# Shaping a nanobody against an ABM domain-containing protein

The target was an ABM domain-containing protein, and the sequence used may represent a single domain of it.

Target sequence: MTNIANTPKPPYYAVVFSSTRSDVDEGYSEVATQMVALAAQQPGFLGIESARENIGITVSYWSDINAIKQWKANSEHMLAQQHGRTKWYSDFKVRIAKVERDYGTL

Starting nanobody: EVQLVESGGGLVQPGGSLTLSCAASGFTGNLLLMAWYRQAPGKKRELVAGIINNGRTAYMDSVKGRFTISRDNAKNSVYLQMNSLRAEDTAVYYCAALSNFGSGKLYWGQGTLVTVSS

The two are predicted to dock like this:
């Protein structure tokens, strides 16, 4: 499965979520799907890509910083409604970057 | 342009079943997410069930165990099997899709009405 986001011309923002999984898998697929649906409804959402082997990387693309702040708030609210089932990651890091240039076939 | 055409709505008694279907056409590339949303009178539109192109699914809590979402990638179609229907399931059901083209825009169908009443 390939899914390269077709973003508009820069500038725009990327939110890079890098993670390693714990042994806990219960509820992960469902919440991950809910997160894609939530992001897709947010104003300023431009696309999402992910891949996982030993390390997982999910990149979402956003038109502006305020869109990222709103998405973070909404996603944290949704995760708070999970009854302690957010132990899927042993480690993670989120990086927020401005994309100044891009190129490619897309 | 992407078109989403829902079918299968109607009037059904409590405890009954319905299958909603949605056919997508007019897009380029893959549909990353296909989903069903619903909007009851006086309520916000809410996600009922979603399925992404790797097969992962999500359901709202109130429909878990009663509703099943599935997709047929060859037909670009998504289905919602609704069992054990309750009066609170009455709503307009909307098909939605997210393409990897078109700036990440979520596309919507016109909606199909489901009424659960005795």
């Amino acid at each position: 499965m390939t899914n390269i986001a077709n973003t508009p011309k820069p500038p725009y923002y990327a939110v890079v979520f890098s993670s390693t999984r714990s042994d806990v898998d219960e509820g992960y697929s469902e919440v991950a799907t809910q997160m894609v649906a939530l992001a897709a409804q947010q104003p300023g959402f431009l696309g999402i890509e992910s891949a996982r082997e030993n390390i997982g990387i999910t990149v979402s693309y956003w038109s502006d910083i305020n869109a990222i702040k709103q998405w973070k708030a909404n996603s944290e609210h949704m995760l708070a409604q999970q009854h302690g089932r957010t132990k899927w990651y042993s480690d993670f890091k989120v990086r927020i970057a401005k994309v100044e240039r891009d190129y490619g076939t897309l | 342009e992407v078109q989403l055409v829902e079918s299968g709505g109607g009037l059904v008694q409590p405890g009954g079943s319905l299958t909603l279907s949605c056919a997508a056409s007019g897009f380029t590339g893959n549909l990353l997410l296909m989903a069903w949303y619903r909007q009851a009178p006086g309520k916000k539109r809410e996600l009922v069930a979603g399925i992404i192109n790797n097969g992962r699914t999500a359901y709202m809590d109130s429909v878990k165990g009663r509703f099943t979402i599935s997709r047929d990638n060859a037909k670009n179609s998504v289905y919602l099997q609704m069992n054990s229907l309750r009066a609170e399931d009455t709503a307009v059901y909307y098909c939605a899709a997210l393409s990897n083209f078109g700036s990440g825009k979520l596309y919507w169908g016109q909606g199909t009405l489901v009424t659960v009443s005795s």

The site comprised a helical face from Ser29 to Gln41, Phe45 and the strand following it, and loop residues mainly at the N-terminus. Numbering is sequential along each chain rather than by an antibody scheme. All structures and binding effects here were computed, and only experiments could confirm them.

In the starting model, the binder's Leu32 and Leu33 (CDR1), Tyr37 (framework), and Arg56 and Ala58 (CDR2) lay along the helix, while its Lys64 formed a salt bridge with target Glu30. In CDR3, Leu98 rested against target Ala40 and Phe45, and the binder's Asn100 and Phe101 met target Asn6.

## CDR3 at the strand and CDR2 at the helix

The CDR3 mutation G104D was expected to hurt binding. Binder Gly104 had only grazed target Ala40, Phe45 and Leu46, and the aspartate candidate could not be placed reliably. This position may have had little room for a side chain.

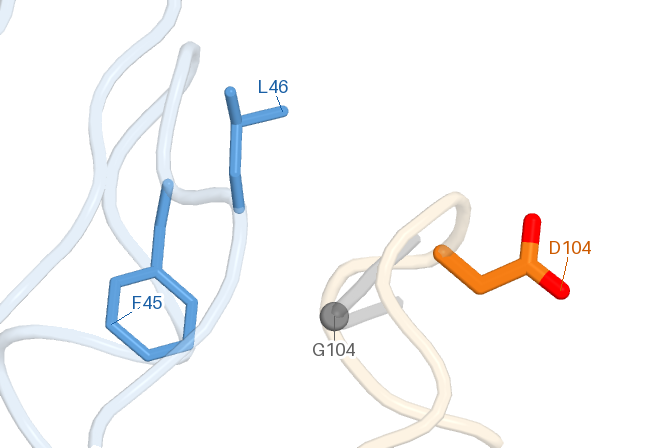
G104D laid onto the earlier design's pose near target Phe45 and Leu46, with the old side chain gray, the new one orange and target residues blue. Throughout, dashed lines are the polar contacts of just the one model drawn; a bond that most other predictions lack is treated as absent in the text.

I51V, in CDR2, was expected to make little difference. Both isoleucine and the shorter valine merely brushed target Thr33, although binder Phe101 lost its packing against target Asn6. The starting design remained the running best.

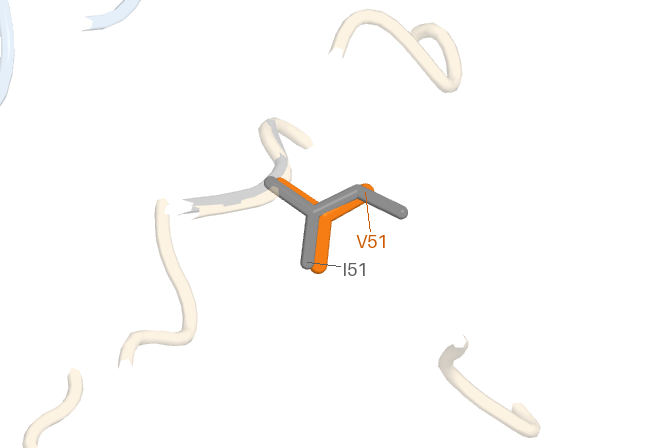
I51V, with no target residue close enough to be drawn.

With G104I, binding was expected to suffer. Glycine's light contacts gave way to an uncertain pose. Since isoleucine is hydrophobic, aspartate's charge was unlikely to have been the whole problem at this position.

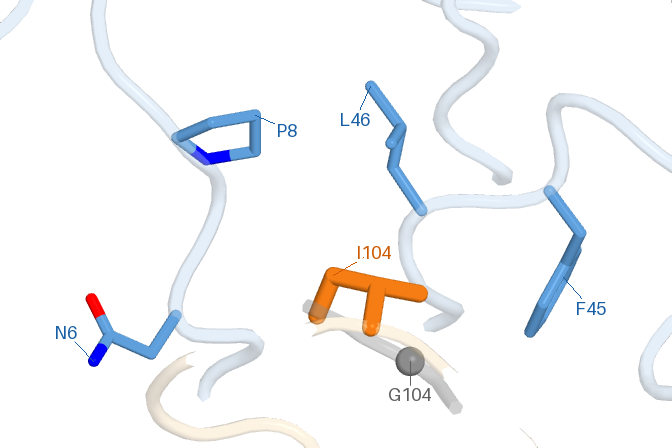
G104I beside target Asn6, Pro8, Phe45 and Leu46.

A58F was expected to hurt. The binder's small alanine had nestled against target Glu30, Thr33 and Gln34, whereas the phenylalanine candidate found no dependable arrangement. An aromatic ring probably did not fit so near the helix.

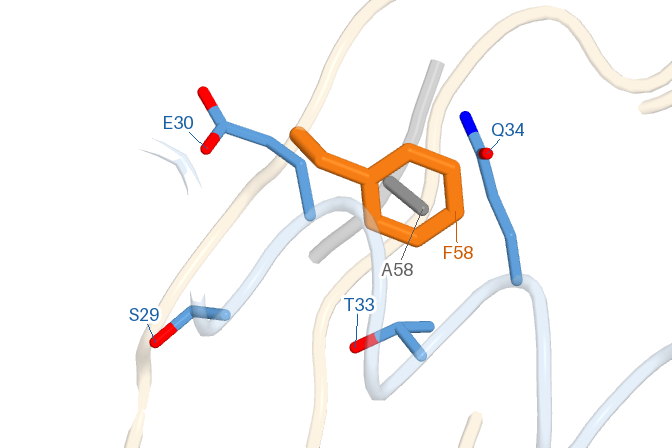
A58F with target Ser29, Glu30, Thr33 and Gln34.

R56N was expected to help, and this candidate became the running best. The long, charged arginine and the compact, neutral asparagine both leaned on target Ser29, so the contacts did not explain the gain.

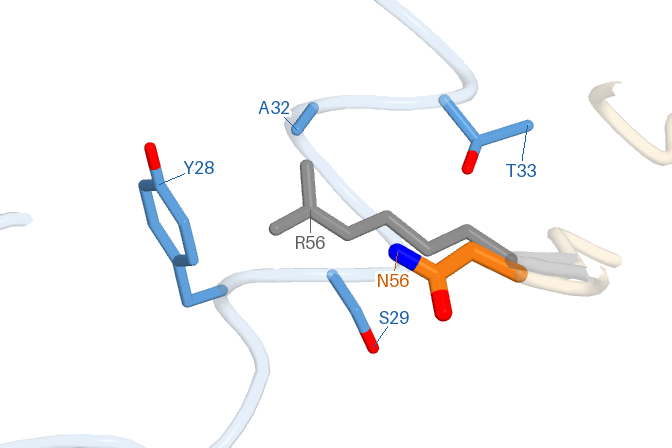
R56N near target Tyr28, Ser29, Ala32 and Thr33.

## Around the N-terminal loop, strand and helix

The CDR1 mutation N30W left expected binding about the same. Binder Asn30 had no stable partner, while tryptophan lay against target Asn3 and hydrogen-bonded to it. The added contact brought no net advantage, and asparagine stayed.

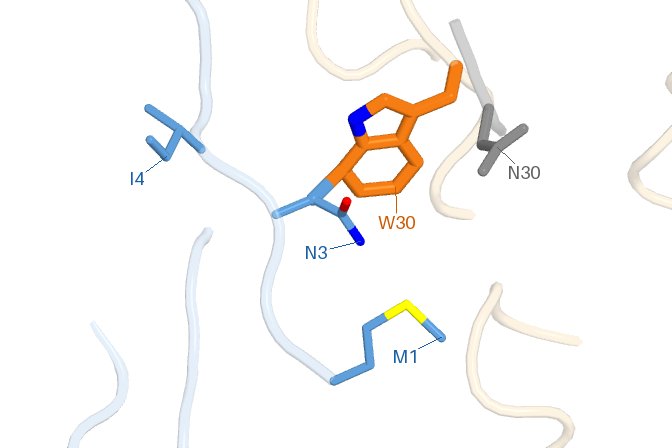
N30W beside target Met1, Asn3 and Ile4.

L32F+N56R was expected to hurt greatly. Binder Leu32 had rested on target Val36, and binder Asn56 on target Ser29, but the new complex could not be modelled with confidence. Crowding by phenylalanine may have compounded the return to arginine, though L32F was never examined alone.

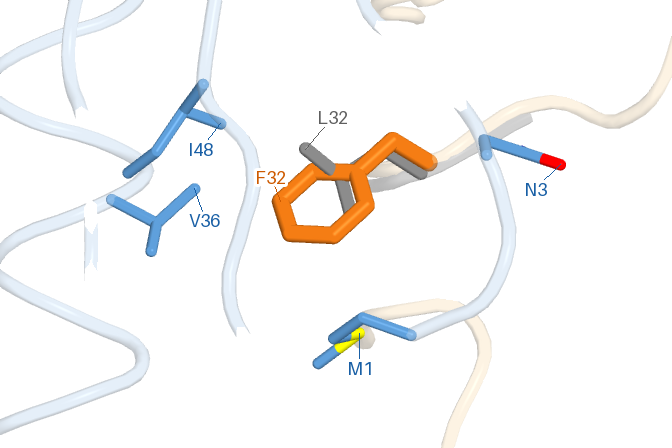
L32F among target Met1, Asn3, Val36 and Ile48.

G104W was expected to hurt. Where glycine had skimmed target Phe45 and Leu46, tryptophan covered target Ala5 and Phe45 through Ile48 and hydrogen-bonded to the Asn6 backbone. However, binder Leu98 lost target Phe45, and binder Asn100 lost its backbone bond with target Asn6. The large ring apparently gained its contacts at its neighbours' expense.

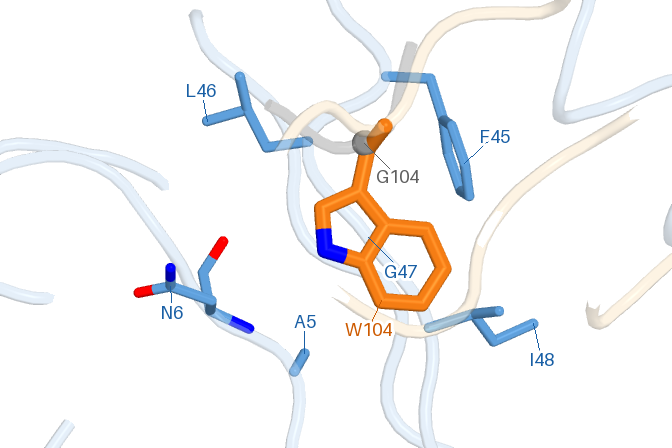
G104W with target Ala5, Asn6 and Phe45 through Ile48.

For A58L+F101S, the expected harm was large. Binder Ala58 had fitted against the helix and Phe101 had lightly met target Asn6; afterwards, no reliable pose emerged. Excess bulk at position 58 would agree with A58F, but the two mutations could not be separated.

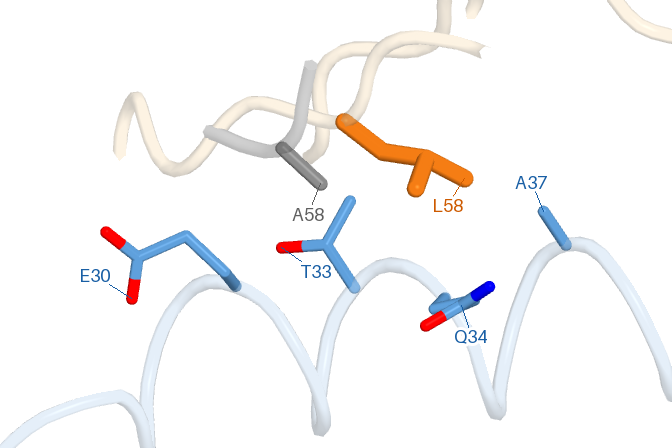
A58L facing target Glu30, Thr33, Gln34 and Ala37.

I52Q was expected to help and was carried forward alongside R56N. Isoleucine had scarcely reached target Thr33, whereas glutamine lay against it and formed a hydrogen bond. Its amide plausibly suited the threonine hydroxyl better than a hydrocarbon did. Binder Leu33 also gained contact with target Val36.

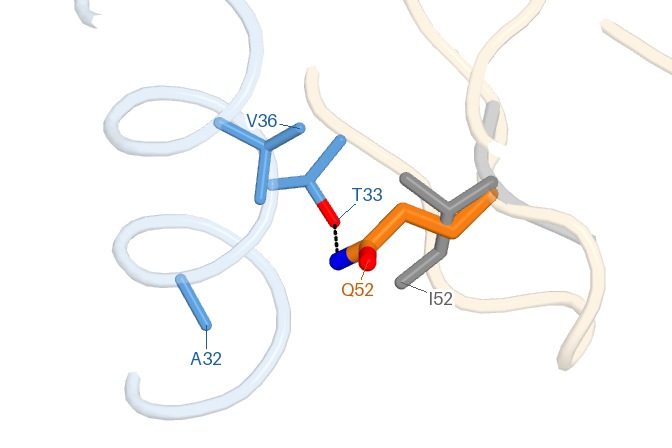
I52Q near target Ala32, Thr33 and Val36.

Q52I+A58S was expected to hurt severely. Binder Ile52 still touched target Thr33 but could not hydrogen-bond to it. Binder Ser58 kept alanine's contacts and added a bond to target Gln34, which failed to compensate. Losing glutamine probably contributed, while serine's share remained unclear from this pair.

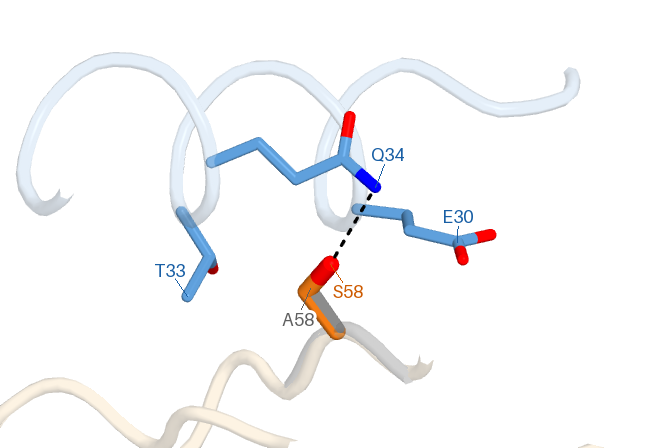
A58S against target Glu30, Thr33 and Gln34.

In CDR3, G102P+S103Q was expected to help, and both mutations joined the running best. Binder Gly102 had lacked a lasting contact, but the Pro102 backbone hydrogen-bonded to target Asn6. Binder residue 103 traded faint contact with target Phe45 and Leu46 for faint contact with Asn6. Proline may have steadied the loop, although neither mutation could be credited alone.

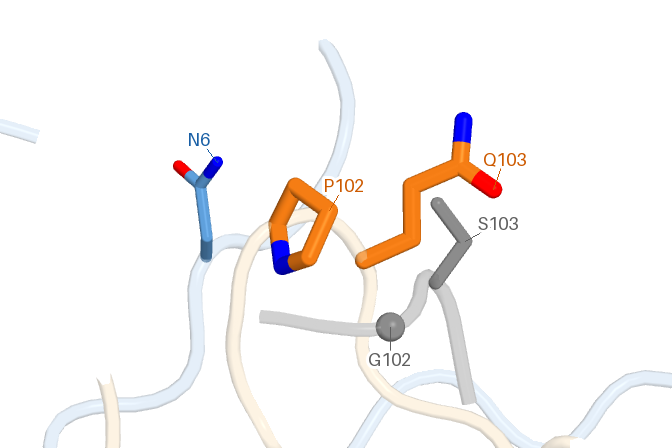
G102P+S103Q beside target Asn6.

## The helix flank and neighbouring loops

N56R was expected to be roughly neutral in this background, and Asn56 was retained. Arginine kept target Ser29 and reached Tyr28, but came near the like-charged target Arg21; binder Asp61 also approached target Glu30. Repulsion may have offset the extra packing. Asparagine's earlier advantage therefore seemed to depend on the surrounding sequence.

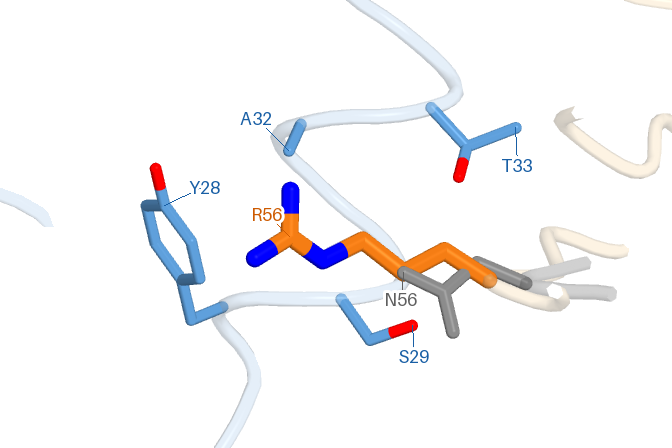
N56R with target Tyr28, Ser29, Ala32 and Thr33.

The CDR1 mutation G29S was expected to hurt. Glycine had grazed target Met1 and Thr2, and serine settled more firmly on Thr2, but binder Ala58 lost target Gln34. A local change may thus have shifted the nanobody's seating on the helix.

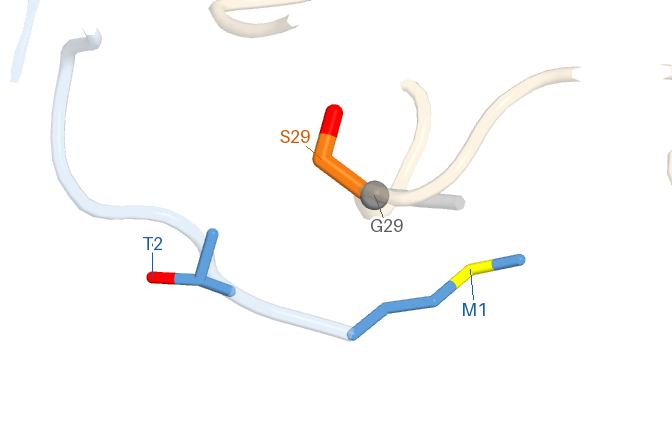
G29S next to target Met1 and Thr2.

L98I was expected neither to help nor to hurt, so leucine stayed. Isoleucine preserved the contacts with target Ala40 and Phe45 and added Val36, while binder Asn30 lost a hydrogen bond it had by then formed with target Asn3. This hydrophobic patch seemed to accept either isomer.

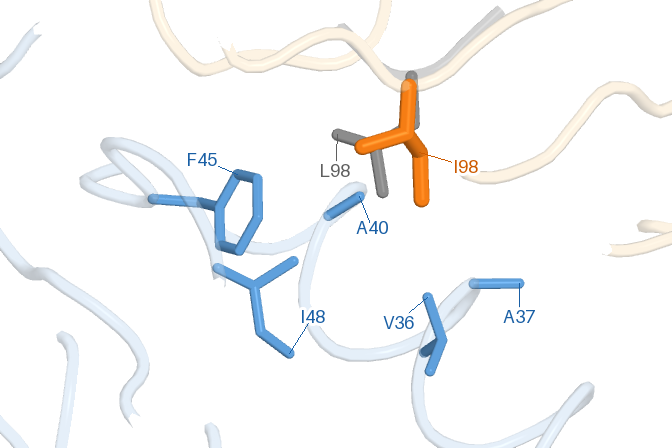
L98I among target Val36, Ala37, Ala40, Phe45 and Ile48.

G104T was expected to weaken binding. In place of glycine's glancing contacts, threonine pressed on target Leu46 and Gly47 and bonded to the Asn6 backbone. Binder Asn100 gained a bond to the target Ile4 backbone but lost its packing against Ile4 and Ala5, and binder Asn30 lost its bond to target Asn3. Again, a side chain here appeared to disturb other contacts.

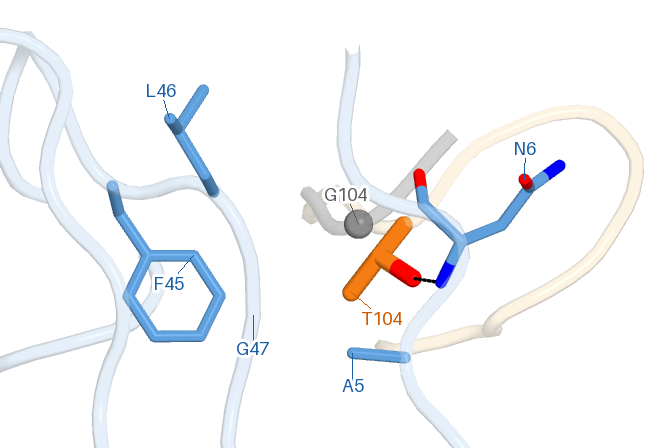
G104T near target Ala5, Asn6, Phe45, Leu46 and Gly47.

G29S+A58S was expected to hurt badly. Binder Ser29 held no consistent contact, and Ser58 exchanged packing against target Gln34 for a hydrogen bond. Binder Asn100 made a similar exchange at target Ile4 and lost its bond to the target Ile48 backbone. Because G29S alone had cost less, Ser58 probably added to the damage.

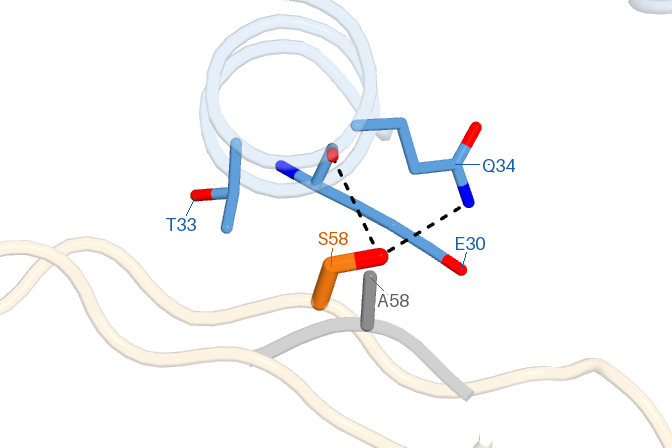
A58S with target Glu30, Thr33 and Gln34.

N56L produced no appreciable change in expected binding and was not kept. Leucine retained target Ser29, reached Tyr28 and bonded through its backbone to Thr33, while the backbone of binder Thr57 bonded to target Ser29. The contacts did not reveal why these additions brought no gain.

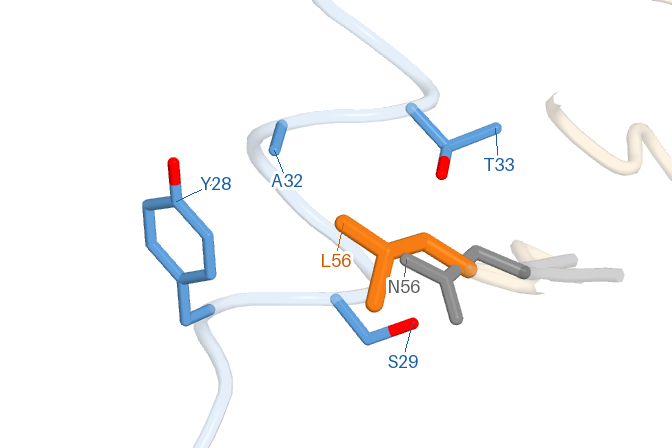
N56L beside target Tyr28, Ser29, Ala32 and Thr33.

## The whole interface

The best design overall carried I52Q+R56N+G102P+S103Q. It was predicted to bind far better than the start, with a confidently modelled interface.

Final nanobody: EVQLVESGGGLVQPGGSLTLSCAASGFTGNLLLMAWYRQAPGKKRELVAGIQNNGNTAYMDSVKGRFTISRDNAKNSVYLQMNSLRAEDTAVYYCAALSNFPQGKLYWGQGTLVTVSS

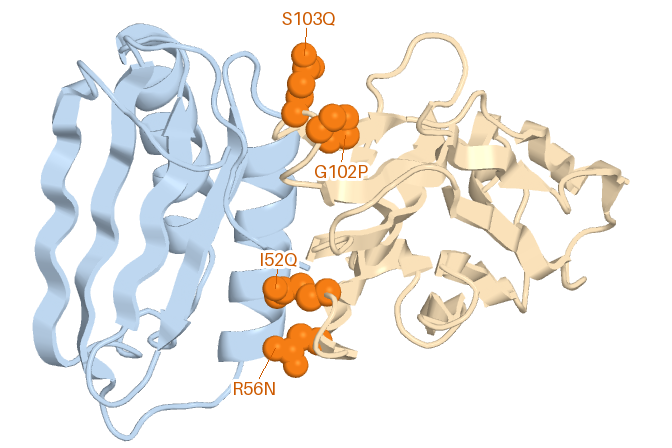
The final complex, with the target pale blue, the binder pale orange and side chains that differ from the start as orange spheres.

Along the target helix, the predictions favored a hydrogen-bonding glutamine at binder position 52, facing Thr33, and a small, nonpolar alanine at 58, against Glu30, Thr33 and Gln34. Asparagine served at binder position 56, although leucine and arginine did about as well in the final background. The framework contributed Tyr37 against target Gln41 and Lys64 opposite target Glu30, while binder Leu33 covered target Ala37.

In CDR3, the predictions favored leucine or isoleucine at 98 over target Ala40 and Phe45, together with the Pro102 and Gln103 pair near target Asn6. Binder Asn100, never varied, linked the target's N-terminal loop to its strand.

The predictions argued against replacing binder Gly104, putting serine at 29, or making Ala58 bulkier or polar. New contacts at these positions repeatedly coincided with lost ones elsewhere, so the models favored keeping them small.